# Fitting a minibinder to a roadblock/LC7 domain

How do you grip a surface that is partly greasy and partly polar? The target here, a roadblock/LC7 domain-containing protein from Micromonospora, offers a helix on which alanine, glycine and larger hydrophobic residues mingle with histidines and threonines, beside loops that carry charges. A binder has to cover the nonpolar surface without stranding polar groups away from water.

Target sequence: MHVDTVMDTELRRLRRRRPEVAGTVLGGRDGMLISSDLPTTDATHLAALAAVSFGVGHQVAHTVRGGGFRESVVHTATGSVVTYPAGRHALLTLVTGADADLEALHVEARAVAERAGSAFDSQRVAVGATP

Starting minibinder, 85 residues: SITLAQVEARLITISFLVSAYKFFKDTHDKGEANPDDEEYYQFLVEAIKRLFRELASLQRKKAAGEISENEQKLMEILKYYLENN

A model of the two together, with the target as the first chain:
């Protein structure tokens, strides 16, 4: 019997509620893969690219005096790839189809990112509680 | 054991983290960092420290004759970016 992490449950629930979401990746801000519903090679690369998008976003925000990172959106020919801060240490990346209503998606995705990221933050503290 | 896909992903992140560290360290040293810049800079400082520790670990593994082909590639990437070619 396998026990799903809170993070895996949150990502699976999001996909069920939002059929326009074709893929999810939760990764560390350093680009380490944490959890995903994509094939492992794709998820590994996308987690790394999301970390770069996050860092580039900080450089852009600094350059234009726009404050910190809020989200990254890349529009492709077939849909969108959106990256959100997830708690203090992670990033949630969503792959969507062409017809996704991104305004509505942002609202739910930020909530999911906060729950999944907070679970990851708590897991990190529990593992490191006895240094 | 690490996969080739993981090595490819590490090349992407290591090269970026080193570049971003230099950018935000310069901003920090000049006193031009806002609070969000400082928060990200502190993450970068810790990330670079972890990369140095990882390089040292791989060098020890190589010396012990226990390094895999993909670990050797990762070690070479880390050396290149952390030792500033």
């Amino acid at each position: 019997m396998h026990v799903d992490t809170v993070m895996d449950t949150e990502l699976r629930r999001l996909r069920r509620r939002r059929p326009e979401v074709a893929g999810t990746v939760l990764g560390g801000r350093d680009g380490m893969l944490i959890s995903s519903d994509l094939p492992t090679t794709d998820a590994t690369h996308l987690a790394a690219l999301a970390a770069v998008s996050f860092g580039v976003g900080h450089q852009v925000a600094h350059t234009v005096r726009g404050g910190g990172f809020r989200e990254s959106v890349v529009h492709t020919a077939t849909g969108s790839v959106v990256t959100y801060p997830a708690g203090r240490h992670a990033l949630l990346t969503l792959v969507t189809g062409a017809d996704a209503d991104l305004e509505a998606l942002h609202v739910e995705a930020r909530a999911v990112a906060e729950r999944a990221g907070s679970a990851f933050d708590s897991q990190r503290v529990a593992v490191g509680a006895t240094p | 054991s690490i996969t080739l896909a993981q090595v490819e992903a590490r090349l992407i992140t290591i090269s970026f983290l080193v570049s971003a560290y230099k950018f935000f360290k310069d901003t920090h040293d000049k006193g031009e960092a806002n609070p969000d810049d400082e928060e990200y800079y502190q993450f970068l400082v810790e990330a670079i420290k972890r990369l140095f520790r990882e390089l040292a670990s791989l060098q020890r593994k190589k010396a012990a004759g226990e390094i895999s082909e993909n670990e050797q590639k990762l070690m070479e990437i880390l050396k290149y970016y952390l030792e500033n070619n």

Every structure and outcome below is a model's prediction, untested at the bench. Each step makes substitutions in the parent sequence, meaning the best binder so far.

## 1. Asp37Gln

Asp37, on the binder's second helix, hydrogen-bonds to the target's His62. Where does Asp37Gln stand relative to the parent sequence?

Result: Far behind in predicted binding. The model can no longer place the binder with confidence. Glutamine is longer and neutral, so aspartate's reach, charge or both probably matter here.

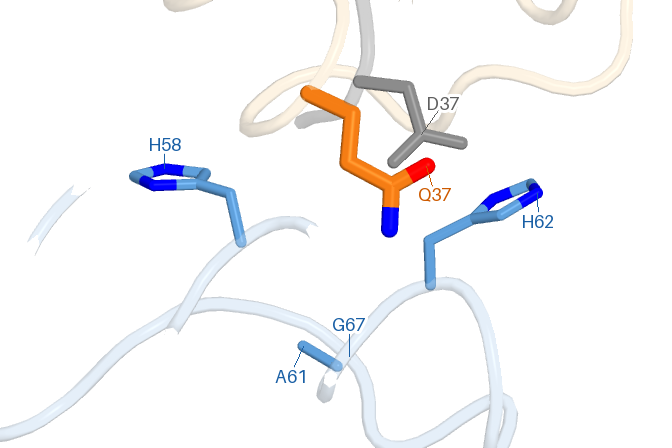
Asp37Gln, with the old side chain gray, the new one orange, and target residues His58, Ala61, His62 and Gly67 blue. Dashes in these pictures mark polar contacts in a single prediction; the text follows the consensus of the predictions, so the two can differ.

## 2. Tyr40Thr

The binder's Tyr40 lies against target residues Phe54, Gly55 and His58. Briefly, what does Tyr40Thr do to binding?

Result: It severely impairs predicted binding, and no reliable arrangement of the complex emerges. A broad ring can cover the space over a glycine, which threonine is probably too short to fill.

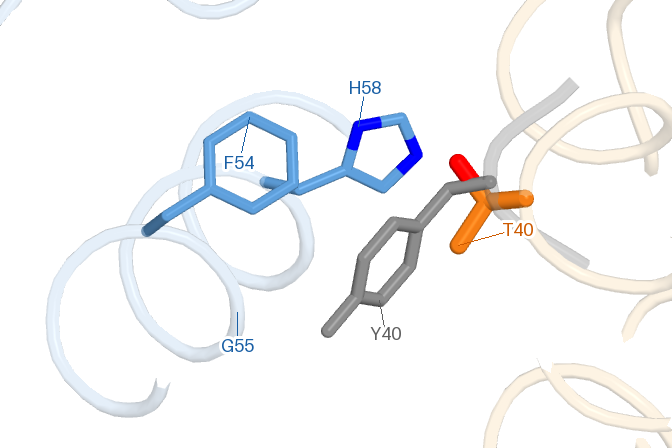
Tyr40Thr beside the target's Phe54, Gly55 and His58.

## 3. Phe16Met

Phe16, on the binder's first helix, covers the target's Val52, Gly55 and Val56. Would Phe16Met be a setback?

Result: Yes, modelled binding worsens sharply. Methionine keeps Val52 but trades the other two for Ala51. New contacts from the binder's Thr13 and Leu17 to the target's Asp30 loop do not compensate. A flexible chain seems a poor replacement for a flat ring here.

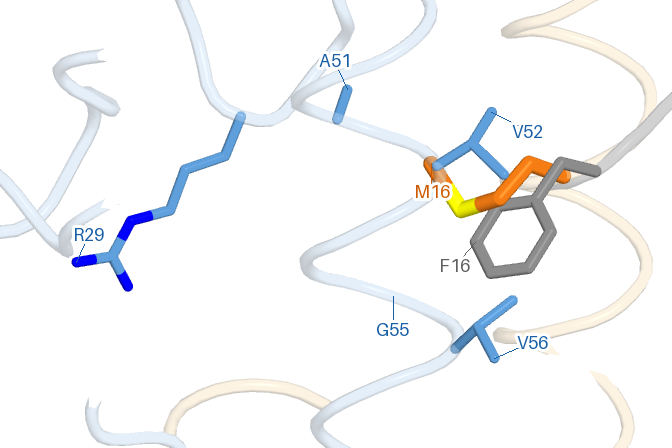
Phe16Met with target residues Ala51, Val52, Gly55 and Val56.

## 4. Ala20Leu

The binder's Ala20 only grazes the target's Gln59. How does Ala20Leu affect recognition?

Result: Recognition is predicted to suffer. Leucine reaches the target's Gly55 and Gln59, but the binder's Phe16 loses its own contact with Gly55. The added bulk may crowd a better-placed neighbour.

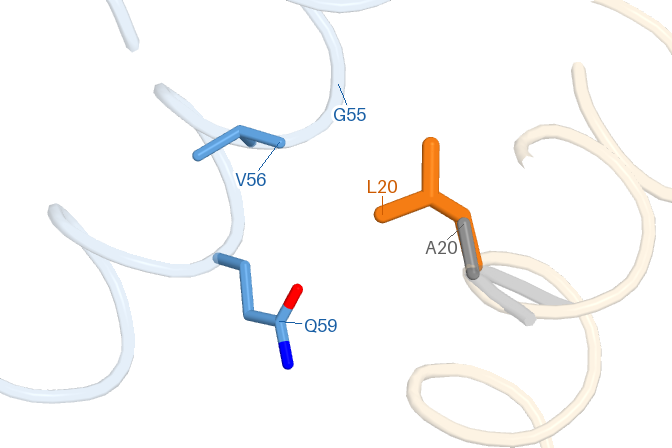
Ala20Leu near the target's Gly55, Val56 and Gln59.

## 5. Ala5Glu

Ala5, early in the binder's first helix, rests on the target's Thr41. Would the binder's grip strengthen or weaken after Ala5Glu?

Result: It weakens, the model suggests. Glutamate adds a hydrogen bond to Thr41, but the binder's Glu8 loses its bond to target His45, and binder Ile12 leaves target Ala48 and Leu49. Accommodating the longer side chain apparently unsettles the next turns of helix.

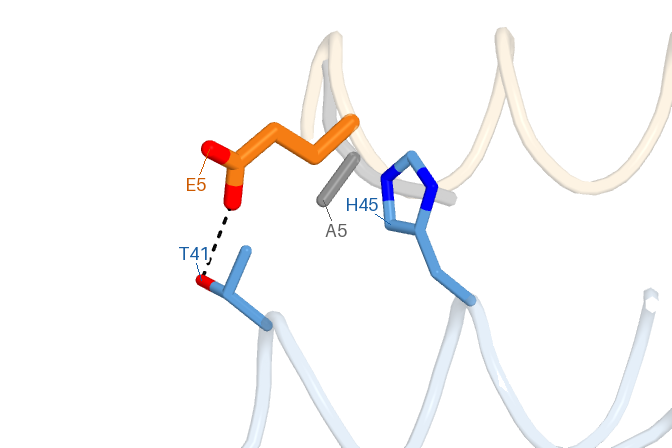
Ala5Glu with the target's Thr41 and His45.

## 6. Phe43Trp

The binder's Phe43 leans on Arg29 and Asp30 in a target loop. How does Phe43Trp compare with the parent sequence?

Result: It trails far behind in computed binding, with no dependable placement on the target. Being aromatic is evidently not enough, and tryptophan's double ring may be too large.

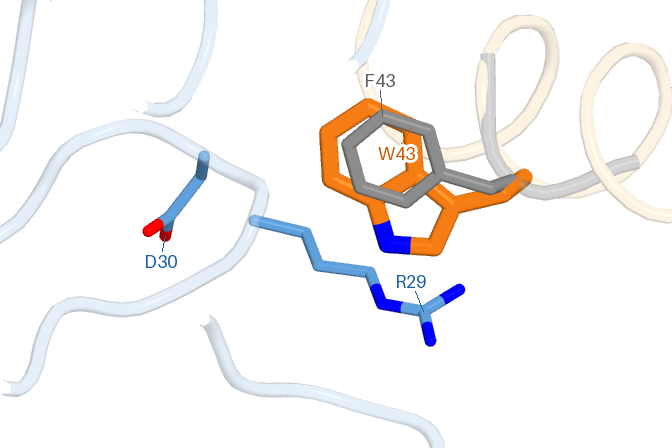
Phe43Trp beside the target's Arg29 and Asp30.

## 7. Arg50Gln

The binder's Arg50 forms a salt bridge with the target's Asp30. In short, what is the effect of Arg50Gln?

Result: Essentially none on predicted binding, so Arg50 stays. Glutamine makes no lasting contact with the target. The salt bridge may be worth little because water competes well for both charges.

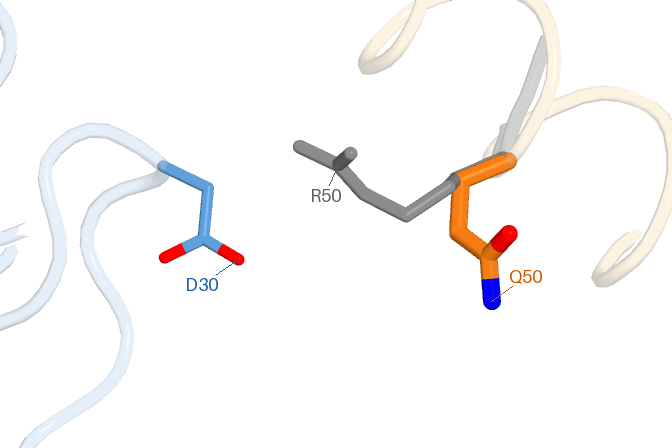
Arg50Gln and the target's Asp30.

## 8. Pro35Glu

Pro35, in the binder's second helix, has no persistent contact with the target. Would Pro35Glu be a move backward?

Result: No, predicted binding moves forward, and Glu35 joins the parent sequence. It has no steady partner on the target either, so contacts do not explain the gain. An effect on the helix or on overall charge is possible.

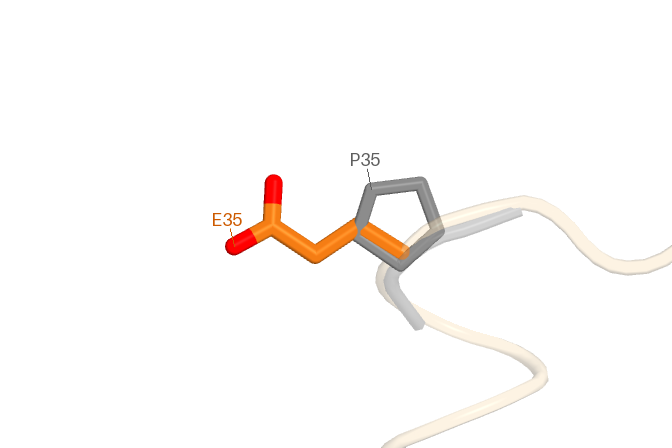
Pro35Glu, with no target residue near enough to show.

## 9. Asp36Asn

The binder's Asp36 sits against the target's Gly67 and Gly68, hydrogen-bonding to the latter's backbone. What happens to recognition with Asp36Asn?

Result: It looks much the same in the model, and Asp36 is retained. Asparagine touches both glycines without the hydrogen bond, suggesting that neither that bond nor the charge contributes much.

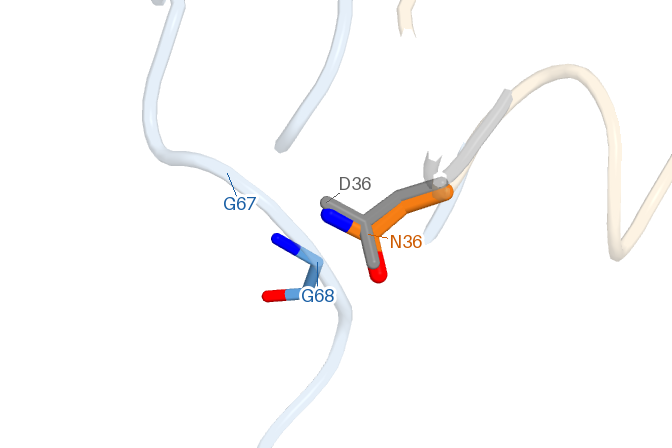
Asp36Asn against the target's Gly67 and Gly68.

## 10. Thr13Asn

The binder's Thr13 touches the target's Ala48. Would the binder hold on more or less tightly after Thr13Asn?

Result: Much less tightly, by prediction. Asparagine keeps the contact and even adds a hydrogen bond to Ala48's backbone, so the contacts offer no clear explanation. Burying an amide may cost more than that bond repays.

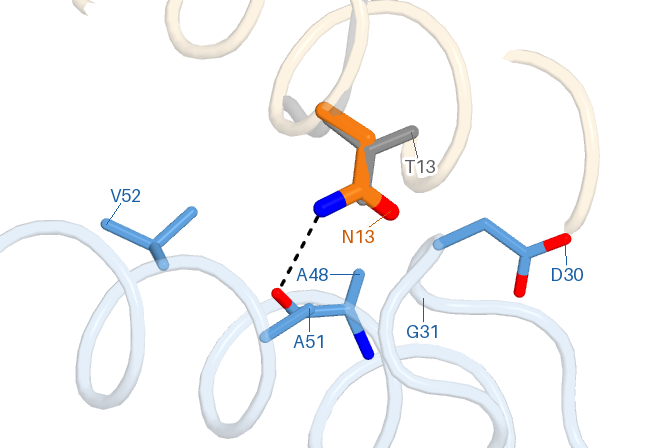
Thr13Asn among target residues Asp30, Gly31, Ala48, Ala51 and Val52.

## 11. Phe43Gln

The binder still has Phe43 against the target's Arg29 and Asp30. Where does Phe43Gln land relative to the parent sequence?

Result: Far behind in expected binding. Glutamine leaves those residues and hydrogen-bonds to the backbone of target Arg88. The binder's Thr13, Leu17 and Asp37 also gain contacts, to no avail. Taken with the tryptophan result, this suggests that the loop suits a nonpolar ring of phenylalanine's size.

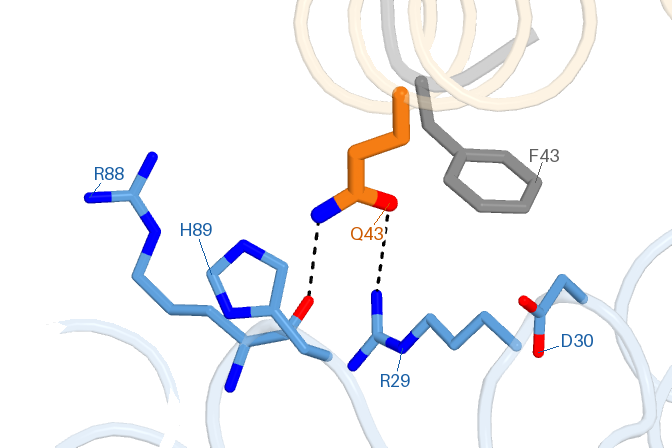
Phe43Gln with the target's Arg29, Asp30, Arg88 and His89.

## 12. Glu8Leu

The binder's Glu8 hydrogen-bonds to the target's His45. Put simply, what does Glu8Leu mean for binding?

Result: A large predicted loss. Leucine's side chain cannot hydrogen-bond and only brushes His45. The binder's Ile12 and Thr27 also lose touch with target Ala48 and His62 respectively, so Glu8 may help align the whole first helix.

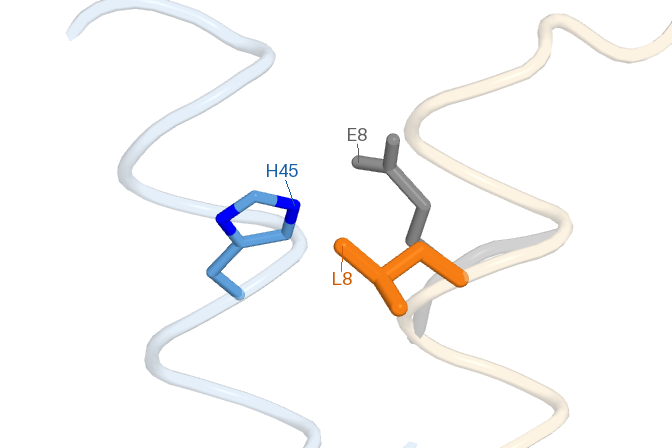
Glu8Leu next to the target's His45.

## 13. Ala5Glu

In the parent sequence carrying Glu35, Ala5 still rests on the target's Thr41. Would Ala5Glu set this version back?

Result: Yes, computed binding worsens. This time glutamate lies against target His45, and the binder's Glu8 again loses its hydrogen bond there. That loss, common to both attempts, is a plausible cause.

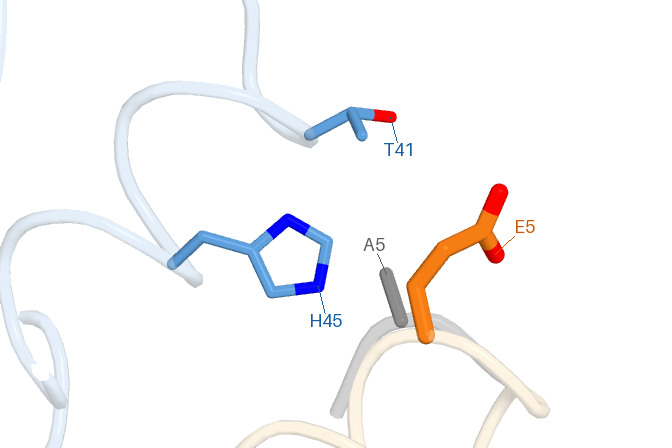
Ala5Glu near target residues Thr41 and His45.

## 14. Phe16Tyr/Phe43Tyr

The binder's Phe16 covers target Val52, Gly55 and Val56, while its Phe43 meets target Arg29 and Asp30. How does Phe16Tyr/Phe43Tyr change recognition?

Result: Predicted recognition suffers badly, and the binder's position becomes uncertain. An added hydroxyl may clash or be buried without a partner, but the blame could lie with either substitution or both.

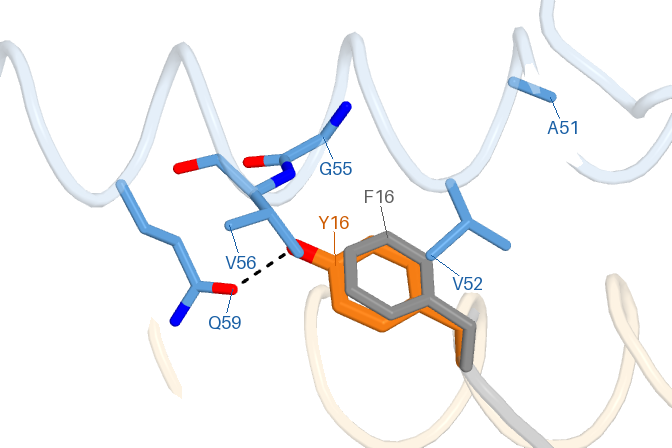
Phe16Tyr with the target's Ala51, Val52, Gly55, Val56 and Gln59.

## 15. Leu17Phe

The binder's Leu17 just skims the target's Asp30. Should we expect stronger or weaker binding after Leu17Phe?

Result: Stronger, in the model, and Phe17 is carried forward. Its ring settles against Asp30, probably covering loop surface that leucine could hardly reach.

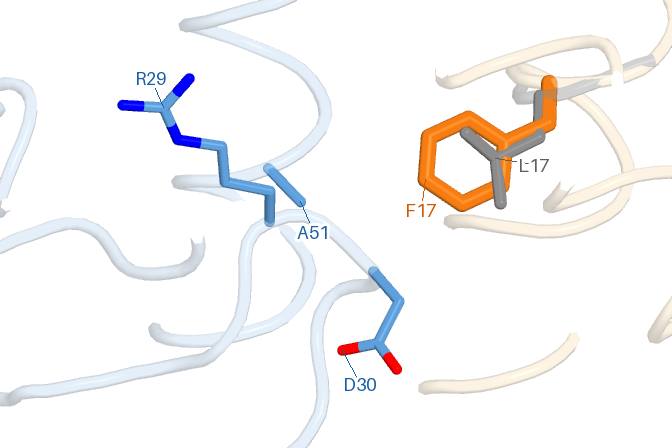
Leu17Phe beside the target's Arg29, Asp30 and Ala51.

## 16. Ile14Thr/Thr27Val

The binder's Ile14 has no regular partner on the target, while its Thr27 touches target His62. Where does Ile14Thr/Thr27Val stand against the parent sequence?

Result: Ahead in predicted binding, so both substitutions are kept. Thr14 makes no steady target contact, Val27 keeps His62, and the binder's Ala5 now also touches target Thr44. Valine's methyl in place of a hydroxyl may suit the histidine ring, but neither substitution can be credited alone.

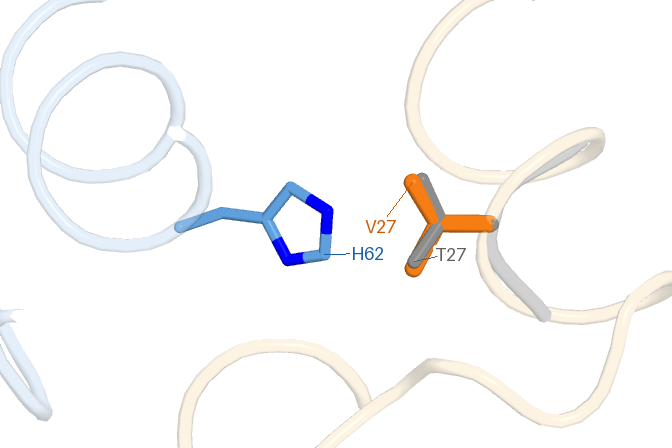
Thr27Val against the target's His62.

## What this target wants

The best design carries Ile14Thr/Leu17Phe/Thr27Val/Pro35Glu. It is predicted to bind far better than the starting design, with a confidently modelled interface.

Final sequence: SITLAQVEARLITTSFFVSAYKFFKDVHDKGEANEDDEEYYQFLVEAIKRLFRELASLQRKKAAGEISENEQKLMEILKYYLENN

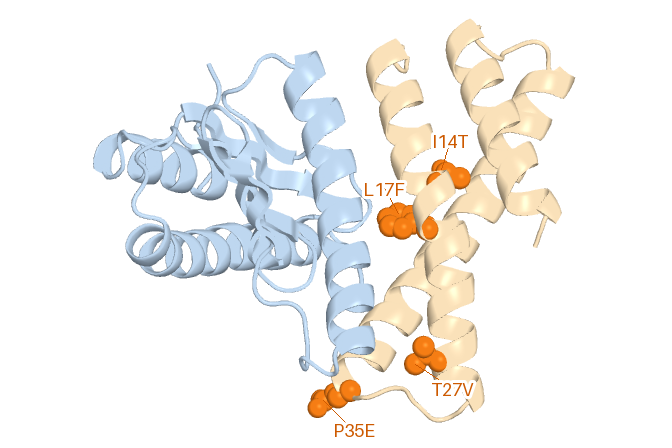
The final complex, with the target pale blue, the binder pale orange and the substituted side chains as orange spheres.

The predictions favor an aromatic centre on the binder: Phe16 and Tyr40 over the target helix around Gly55, with Phe17 and Phe43 against the target's Asp30 loop. On either side, they favor the binder's acidic Glu8 and Asp37, hydrogen-bonded to target His45 and His62 respectively. The starting salt bridge from binder Arg50 and hydrogen bond from Asp36 appear dispensable.

Compact side chains are preferred at binder positions 5, 13 and 20. Glu35 and the Thr14/Val27 pair also help, for less certain reasons. The predictions argue against resizing the original central rings, making Phe16 and Phe43 more polar together, or adding a contact that displaces a neighbour's. A new hydrogen bond is no guarantee of better predicted binding.